Mutating a nanobody against a DUF3047 protein

The target is a DUF3047 domain-containing protein from Saccharospirillum.

Target sequence: MKLLTRQRVYIENERHCVTTQRMATRTCINTTLLLILAGLGSTNANTLPLDRIDNWRTHRFVGESTFSWRPEEQTLCMESNGTASARIWEADEPWRLTDTLSWQWQPTRVISEVDQRSREGDDFPGRVYVAVQHPIFFWRSRVLAYVHASDMAVNEHWPNPFTDQFHMWVVSTGDDMSWRSIERSIADDWETAFGDRPERFHAIGLMADSDNSGQSTRLCLRDLSVADTQ

Starting nanobody: QLQLVESGGGLVQAGGSLRLSCTASGSTGNMGWFRQGPGKEREFVAVILLDGTTTYYVDSVKGRFTISRDNAKNTLYLQMNSLKSEDTAVYYCAAKEKNSVLDQYWGKGTRVTVSS

Modelled complex:
Amino acid sequence: MKLLTRQRVYIENERHCVTTQRMATRTCINTTLLLILAGLGSTNANTLPLDRIDNWRTHRFVGESTFSWRPEEQTLCMESNGTASARIWEADEPWRLTDTLSWQWQPTRVISEVDQRSREGDDFPGRVYVAVQHPIFFWRSRVLAYVHASDMAVNEHWPNPFTDQFHMWVVSTGDDMSWRSIERSIADDWETAFGDRPERFHAIGLMADSDNSGQSTRLCLRDLSVADTQ
Amino acid sequence: QLQLVESGGGLVQAGGSLRLSCTASGSTGNMGWFRQGPGKEREFVAVILLDGTTTYYVDSVKGRFTISRDNAKNTLYLQMNSLKSEDTAVYYCAAKEKNSVLDQYWGKGTRVTVSS
Repeated sequence: MKLLTRQRVYIENERHCVTTQRMATRTCINTTLLLILAGLGSTNANTLPLDRIDNWRTHRFVGESTFSWRPEEQTLCMESNGTASARIWEADEPWRLTDTLSWQWQPTRVISEVDQRSREGDDFPGRVYVAVQHPIFFWRSRVLAYVHASDMAVNEHWPNPFTDQFHMWVVSTGDDMSWRSIERSIADDWETAFGDRPERFHAIGLMADSDNSGQSTRLCLRDLSVADTQ
Repeated sequence: QLQLVESGGGLVQAGGSLRLSCTASGSTGNMGWFRQGPGKEREFVAVILLDGTTTYYVDSVKGRFTISRDNAKNTLYLQMNSLKSEDTAVYYCAAKEKNSVLDQYWGKGTRVTVSS
């Protein structure tokens, strides 16, 4: 499958992790100054390839929302105009449920004047979701969706009004256009939402939608990554 | 995109046998049979993994129904023996997309009626 092949190639090419730490700690004169190489392995982060959003699997619910990569800003912007669609990265090697999911996003046009818990108001400028495939009974897969809501409290969560296999969780709120940093313990949130702790999750999705209200939305996202917990 | 087409449904007397087929338009992952009886919710009947040998059944059909697949033909089968009136239902084929976590596909169903 193209997506799986590209994910595999991308993952193998992306783990260079680098940066400053290697330089600073490599000097181990008295035998000691190095090398954090080991330190490098203690927190492994896999950054998802937002720059290749067109290679992610598309799932259309109503029309098609726009997902645009902006190279100068290293930012993915999502827009909906009465539409609903998602881009899904499906891991060939599933992540551990105990891994940490993190990203930053900036809402720039939000949903207004609807009850976002209701069927009629189930519209969000951005959802980052994780999916767990049932190992045998594939029709029982479940999704935990982290959303930006307009007028709800952070950490409000509820079963999606269309199916209880999806669970919604507010991670940021309001119409302030600042960048927000989100970091989630998927295992803890999952257990709260669904009552169990599967060992792994298999996909990450990005969604923008306004098909129920007919409004227009915009939200930009960057630095989406999954890190092993030390 | 993936299409599933069931066939083989019909009217059969209790105690009789029937074989359902489901042909997929391409490669699939795990595949299964479901059914919906009159006035009832859709229920799981049987599933077979991609390996073509690992199977699971709902208890009410164990020993009477056999699920199998031919991966070269992209075809799923359900051999139904010792049929009972309780087996009357629309039978649906379902398949997981081979290289997708979330994508699954459903056929339109084939009707099985078991008469006394």

All structures and outcomes here come from computational prediction, and none is measured in an experiment.

The first trial makes N30Y and N99W in the binder. Asn30 rests against the target's Phe138, and Asn99 shares a backbone hydrogen bond with its Arg57. Predicted binding is greatly reduced, so the starting design remains the reference. The variant cannot be placed reliably on the target, perhaps because one or both large rings do not fit.

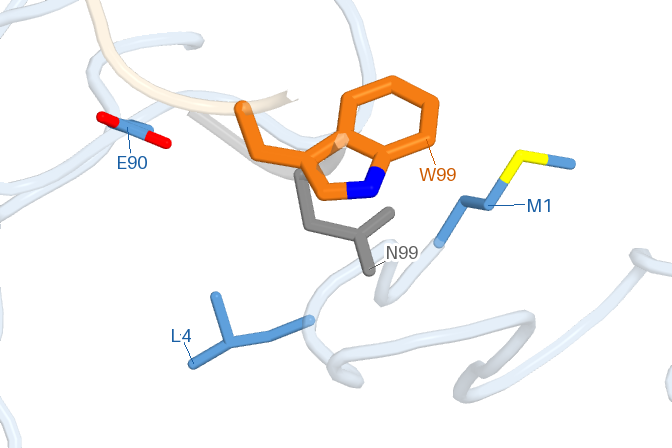
N99W with target Met1, Leu4 and Glu90, showing the old side chain in gray, the new one in orange and target residues in blue. Dashes in these pictures mark polar contacts in a single prediction; the text counts only contacts that most of the models share.

Next come T54S and K98L, at binder positions without stable target contacts. The variant scores above the reference and replaces it. Neither new residue makes a lasting contact, but binder Leu49 now meets target Ile136, so the benefit may be indirect.

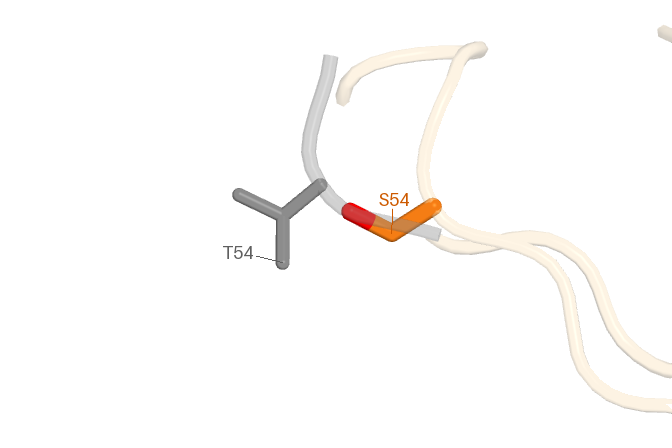
T54S, with no target residue near enough to draw.

The third trial pairs Y56A with K96N. Tyr56 lies against the target's Ile136 and Phe137, and Lys96 against its Gln133 and Phe138. This design scores far below the reference. The binder shifts, Ala56 only grazes target Phe137, and Asn96 keeps just Phe138. Lost hydrophobic packing is a plausible cause, though neither mutation is isolated.

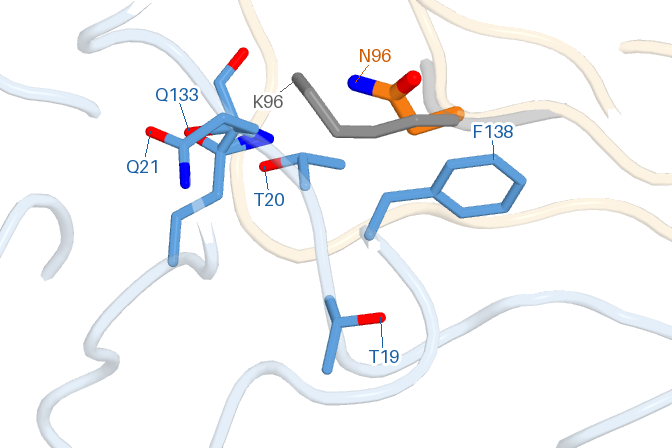
K96N with target residues including Gln133 and Phe138.

A94Q and D103K change an alanine touching target Phe138 and an aspartate that forms a salt bridge with target Arg57. Predicted binding is sharply reduced, and no reliable pose emerges. Glutamine may crowd the target's ring, while lysine may repel its arginine.

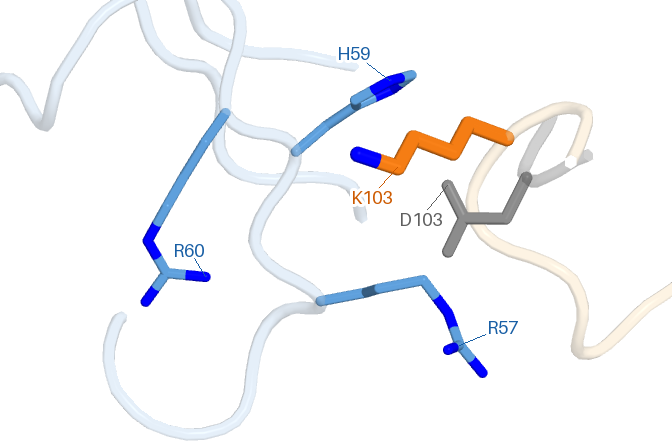
D103K, overlaid on the earlier pose, with target Arg57, His59 and Arg60.

The fifth trial combines T53R and Q104Y. Thr53 has no consistent partner, while Gln104 contacts the target's Phe138 and Trp139. Predicted binding is improved, and both mutations carry forward. In a shifted pose, Arg53 still lacks a partner and Tyr104 meets the same two rings. An aromatic side chain may suit them better than an amide, although the credit belongs to the pair of mutations.

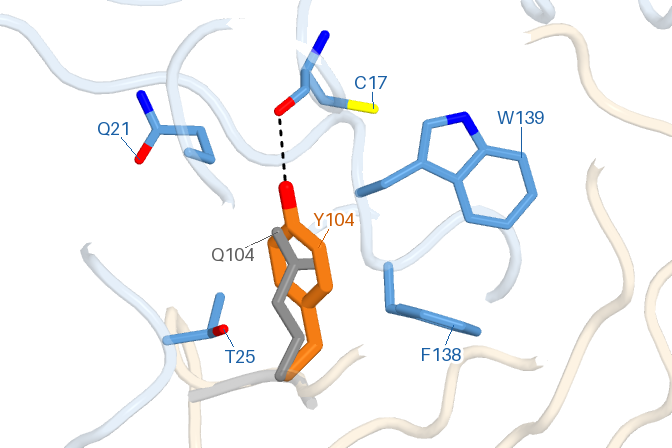
Q104Y with target residues including Phe138 and Trp139.

V101E and D103L follow. Val101 nestles among the target's Glu90, Gln133, His202 and Ala203, with a backbone hydrogen bond to Glu90, while Asp103 pairs with target Arg57. The result scores below the reference. Glu101 retains only target Gln133, and Leu103 meets target His59 and Phe61. The binder moves, and its Glu97 also loses a salt bridge to Arg57. A carboxylate probably fits poorly in a partly nonpolar site that already holds an acid.

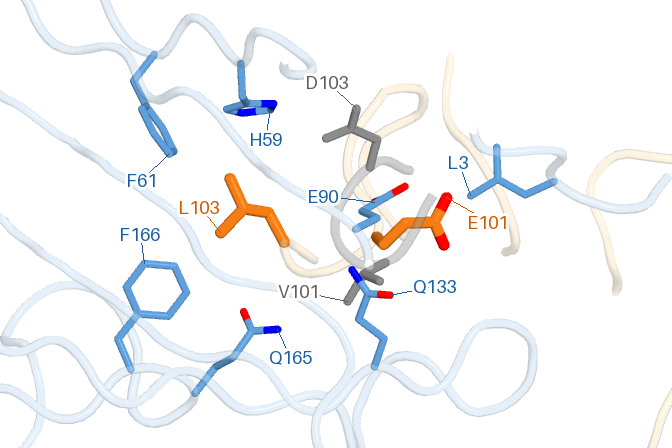
V101E and D103L with target residues including His59, Phe61, Glu90 and Gln133.

The seventh trial makes Y56T and S100Q. Tyr56 covers the target's Ile136 and Phe137, and Ser100 hydrogen bonds to its Glu90. Predicted binding is reduced. As the pose changes, Thr56 keeps only target Phe137, and Gln100 bonds to target Arg57 instead of Glu90. The new bond apparently cannot make up for the lost interactions.

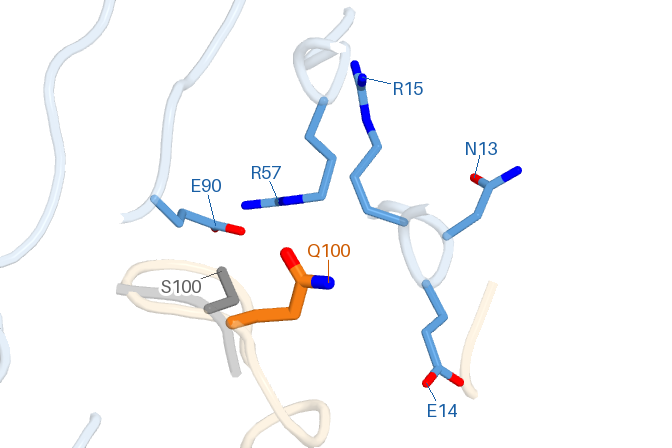
S100Q with target residues including Arg57 and Glu90.

With L102V and Y105L, the binder changes a leucine touching target Ala131 and a tyrosine with no persistent contact. The variant scores below the reference. Val102 meets target Val143 instead, and in the altered pose binder Asn30 loses a hydrogen bond to the backbone of target Ile136. Valine may be too short to fill leucine's place.

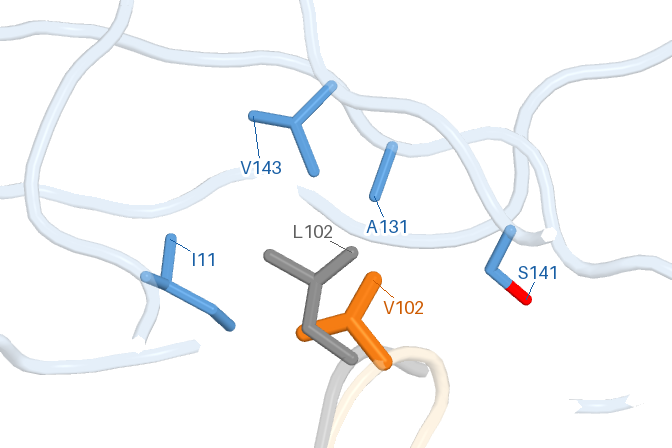
L102V with target Ile11, Ala131, Ser141 and Val143.

The ninth trial introduces N99Y and V101D. In the current reference, Asn99 only brushes the target's Arg57 and Glu90, while Val101 fills the site between its Glu90 and Ala203. Predicted binding is strongly reduced. Tyr99 makes equally faint contact, and Asp101, despite backbone hydrogen bonds, puts negative charge close to target Glu90. Repulsion is a likely contributor, consistent with the earlier glutamate here.

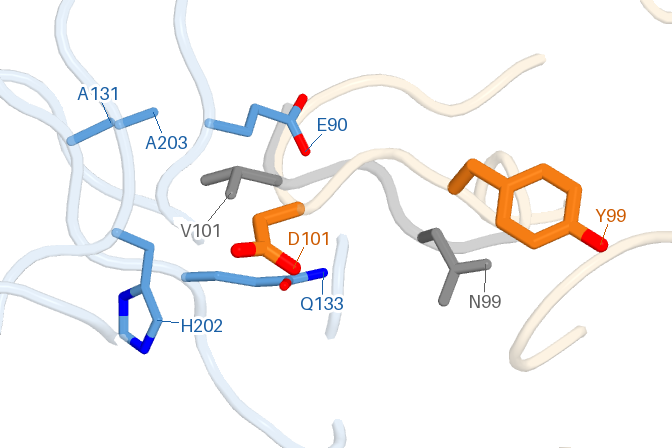
V101D and N99Y with target Glu90, Ala131, Gln133, His202 and Ala203.

D103T and Y104H alter the binder's salt bridge partner for target Arg57 and its ring against target Phe138 and Trp139. Together they score below the reference. Thr103 merely skims target Arg57 and Glu90, while His104 keeps both aromatic neighbors. The missing charge pair, the smaller and more polar ring, or both could be responsible.

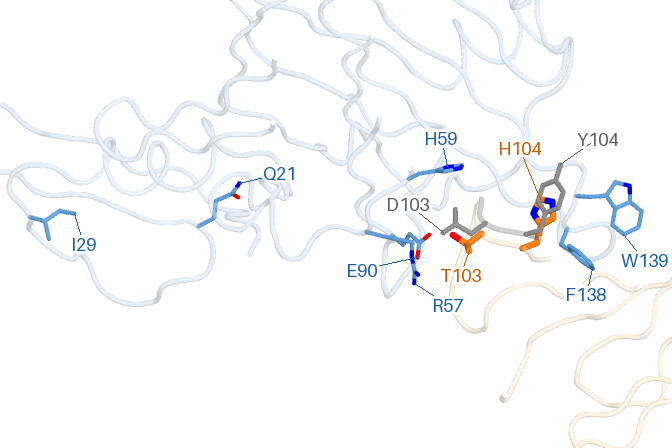
Y104H and D103T with target residues including Arg57, Glu90, Phe138 and Trp139.

The eleventh trial tests K96E and L102F. Lys96 lies along the target's Gln133 and Phe138, and Leu102 touches its Ala131. Predicted binding is greatly reduced. Glu96 hydrogen bonds to target Gln133, and Phe102 spreads to target residues including Val132, Ser141 and His202. However, binder Tyr56 loses target Phe137, and binder Val101 loses target His202. The larger ring may win its contacts by displacing the rest of the interface.

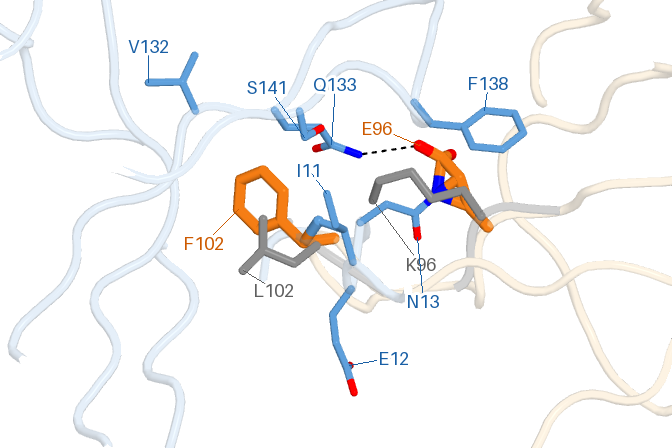
L102F and K96E with target residues including Val132, Gln133, Phe138 and Ser141.

Next, K96N is paired with D103N. Lys96 contacts the target's Gln133 and Phe138, and Asp103 holds the salt bridge to its Arg57. This variant scores above the reference and takes its place. Asn96 keeps target Phe138, while Asn103 touches the target only lightly. The binder resettles, bringing its Val47 onto Phe138 and its Ser100 onto Arg57, which may outweigh the lost bridge. This suggests that Y56A drove the third trial's loss, although the surrounding sequence differs.

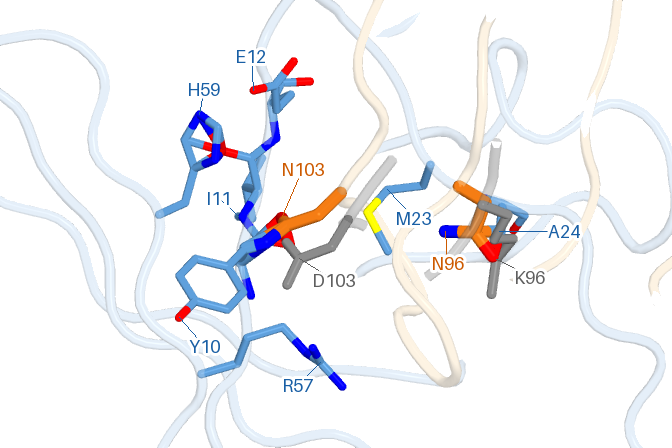
D103N and K96N with target residues including Tyr10, Arg57 and His59.

The thirteenth trial makes V47L and L98P. Val47 sits against the target's Phe137, Phe138 and Trp139, and Leu98 grazes its Arg57. Predicted binding is sharply reduced. Leu47 trades target Phe138 for Ile136, which binder Leu49 loses, while Pro98 still only grazes Arg57. Extra bulk may upset the hydrophobic fit, or proline may constrain the binding loop unfavorably.

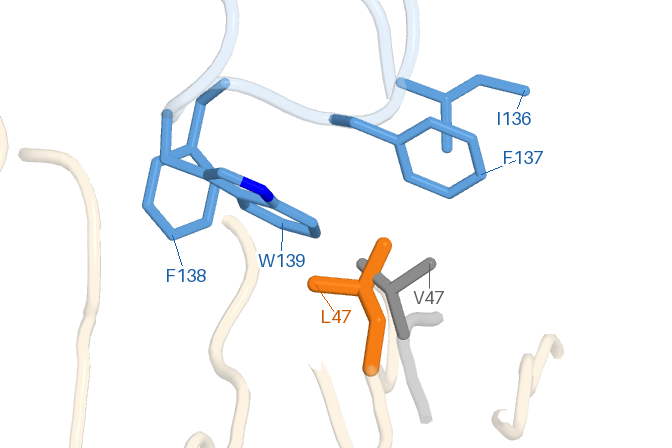
V47L with target Ile136, Phe137, Phe138 and Trp139.

N99Q and Y105F come next. Asn99 again shares a backbone hydrogen bond with target Arg57, and Tyr105 has no stable contact. The design scores far below the reference. Gln99 loses that bond, Phe105 finds no partner, and binder Val101 loses packing against target Glu90 and Ala203. Even these conservative mutations seem to disturb how the loop sits.

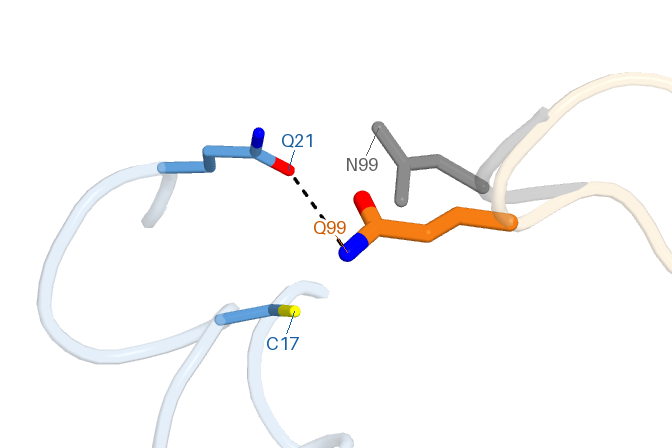
N99Q with target Cys17 and Gln21.

The fifteenth trial restores starting residues with N96K and Y104Q. Asn96 touches the target's Phe138, and Tyr104 both its Phe138 and Trp139. Predicted binding is much reduced. Each restored residue reaches only Phe138, while binder Val47 loses that ring and binder Leu102 loses target Val143. Lost aromatic packing may contribute, in keeping with the fifth trial.

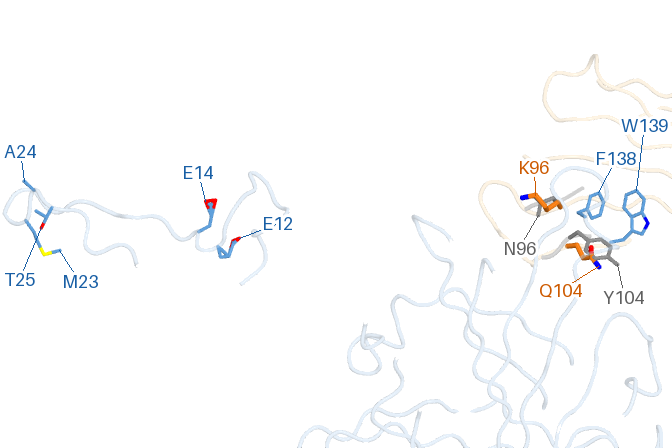
Y104Q and N96K with target residues including Phe138 and Trp139.

The best design comes from the twelfth trial and carries T53R, T54S, K96N, K98L, D103N and Q104Y. It scores far above the start, with a confidently predicted interface.

Final nanobody: QLQLVESGGGLVQAGGSLRLSCTASGSTGNMGWFRQGPGKEREFVAVILLDGRSTYYVDSVKGRFTISRDNAKNTLYLQMNSLKSEDTAVYYCAANELNSVLNYYWGKGTRVTVSS

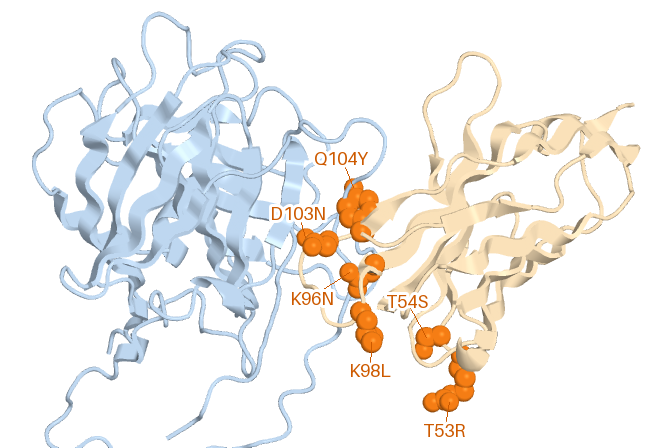
The final complex, with the target in pale blue, the binder in pale orange and side chains that differ from the start as orange spheres.

The predictions favor a binder that wraps the target's hydrophobic loop from Ile136 to Trp139. The binder's Phe34, Phe44, Tyr56 and Tyr104 supply aromatic surfaces, its Val47 and Leu49 add aliphatic packing, and its compact Asn30, Ala94 and Asn96 fit around target Phe138.

At the neighboring patch, they favor valine at binder position 101, beside target Glu90 and His202, and leucine at 102, against target Tyr129, Ala131 and Val143. The binder's acidic Glu97 and small polar Asn99 and Ser100 engage target Arg57 and Glu90, while position 103 can do without its charge when it and 96 are both asparagine.

Because the mutations come in pairs, individual warnings remain inferences. Still, the predictions argue against an acid at binder position 101, a small residue at 56, a change of size at 102, proline at 98, and added bulk at 47, 94, 99 or 100.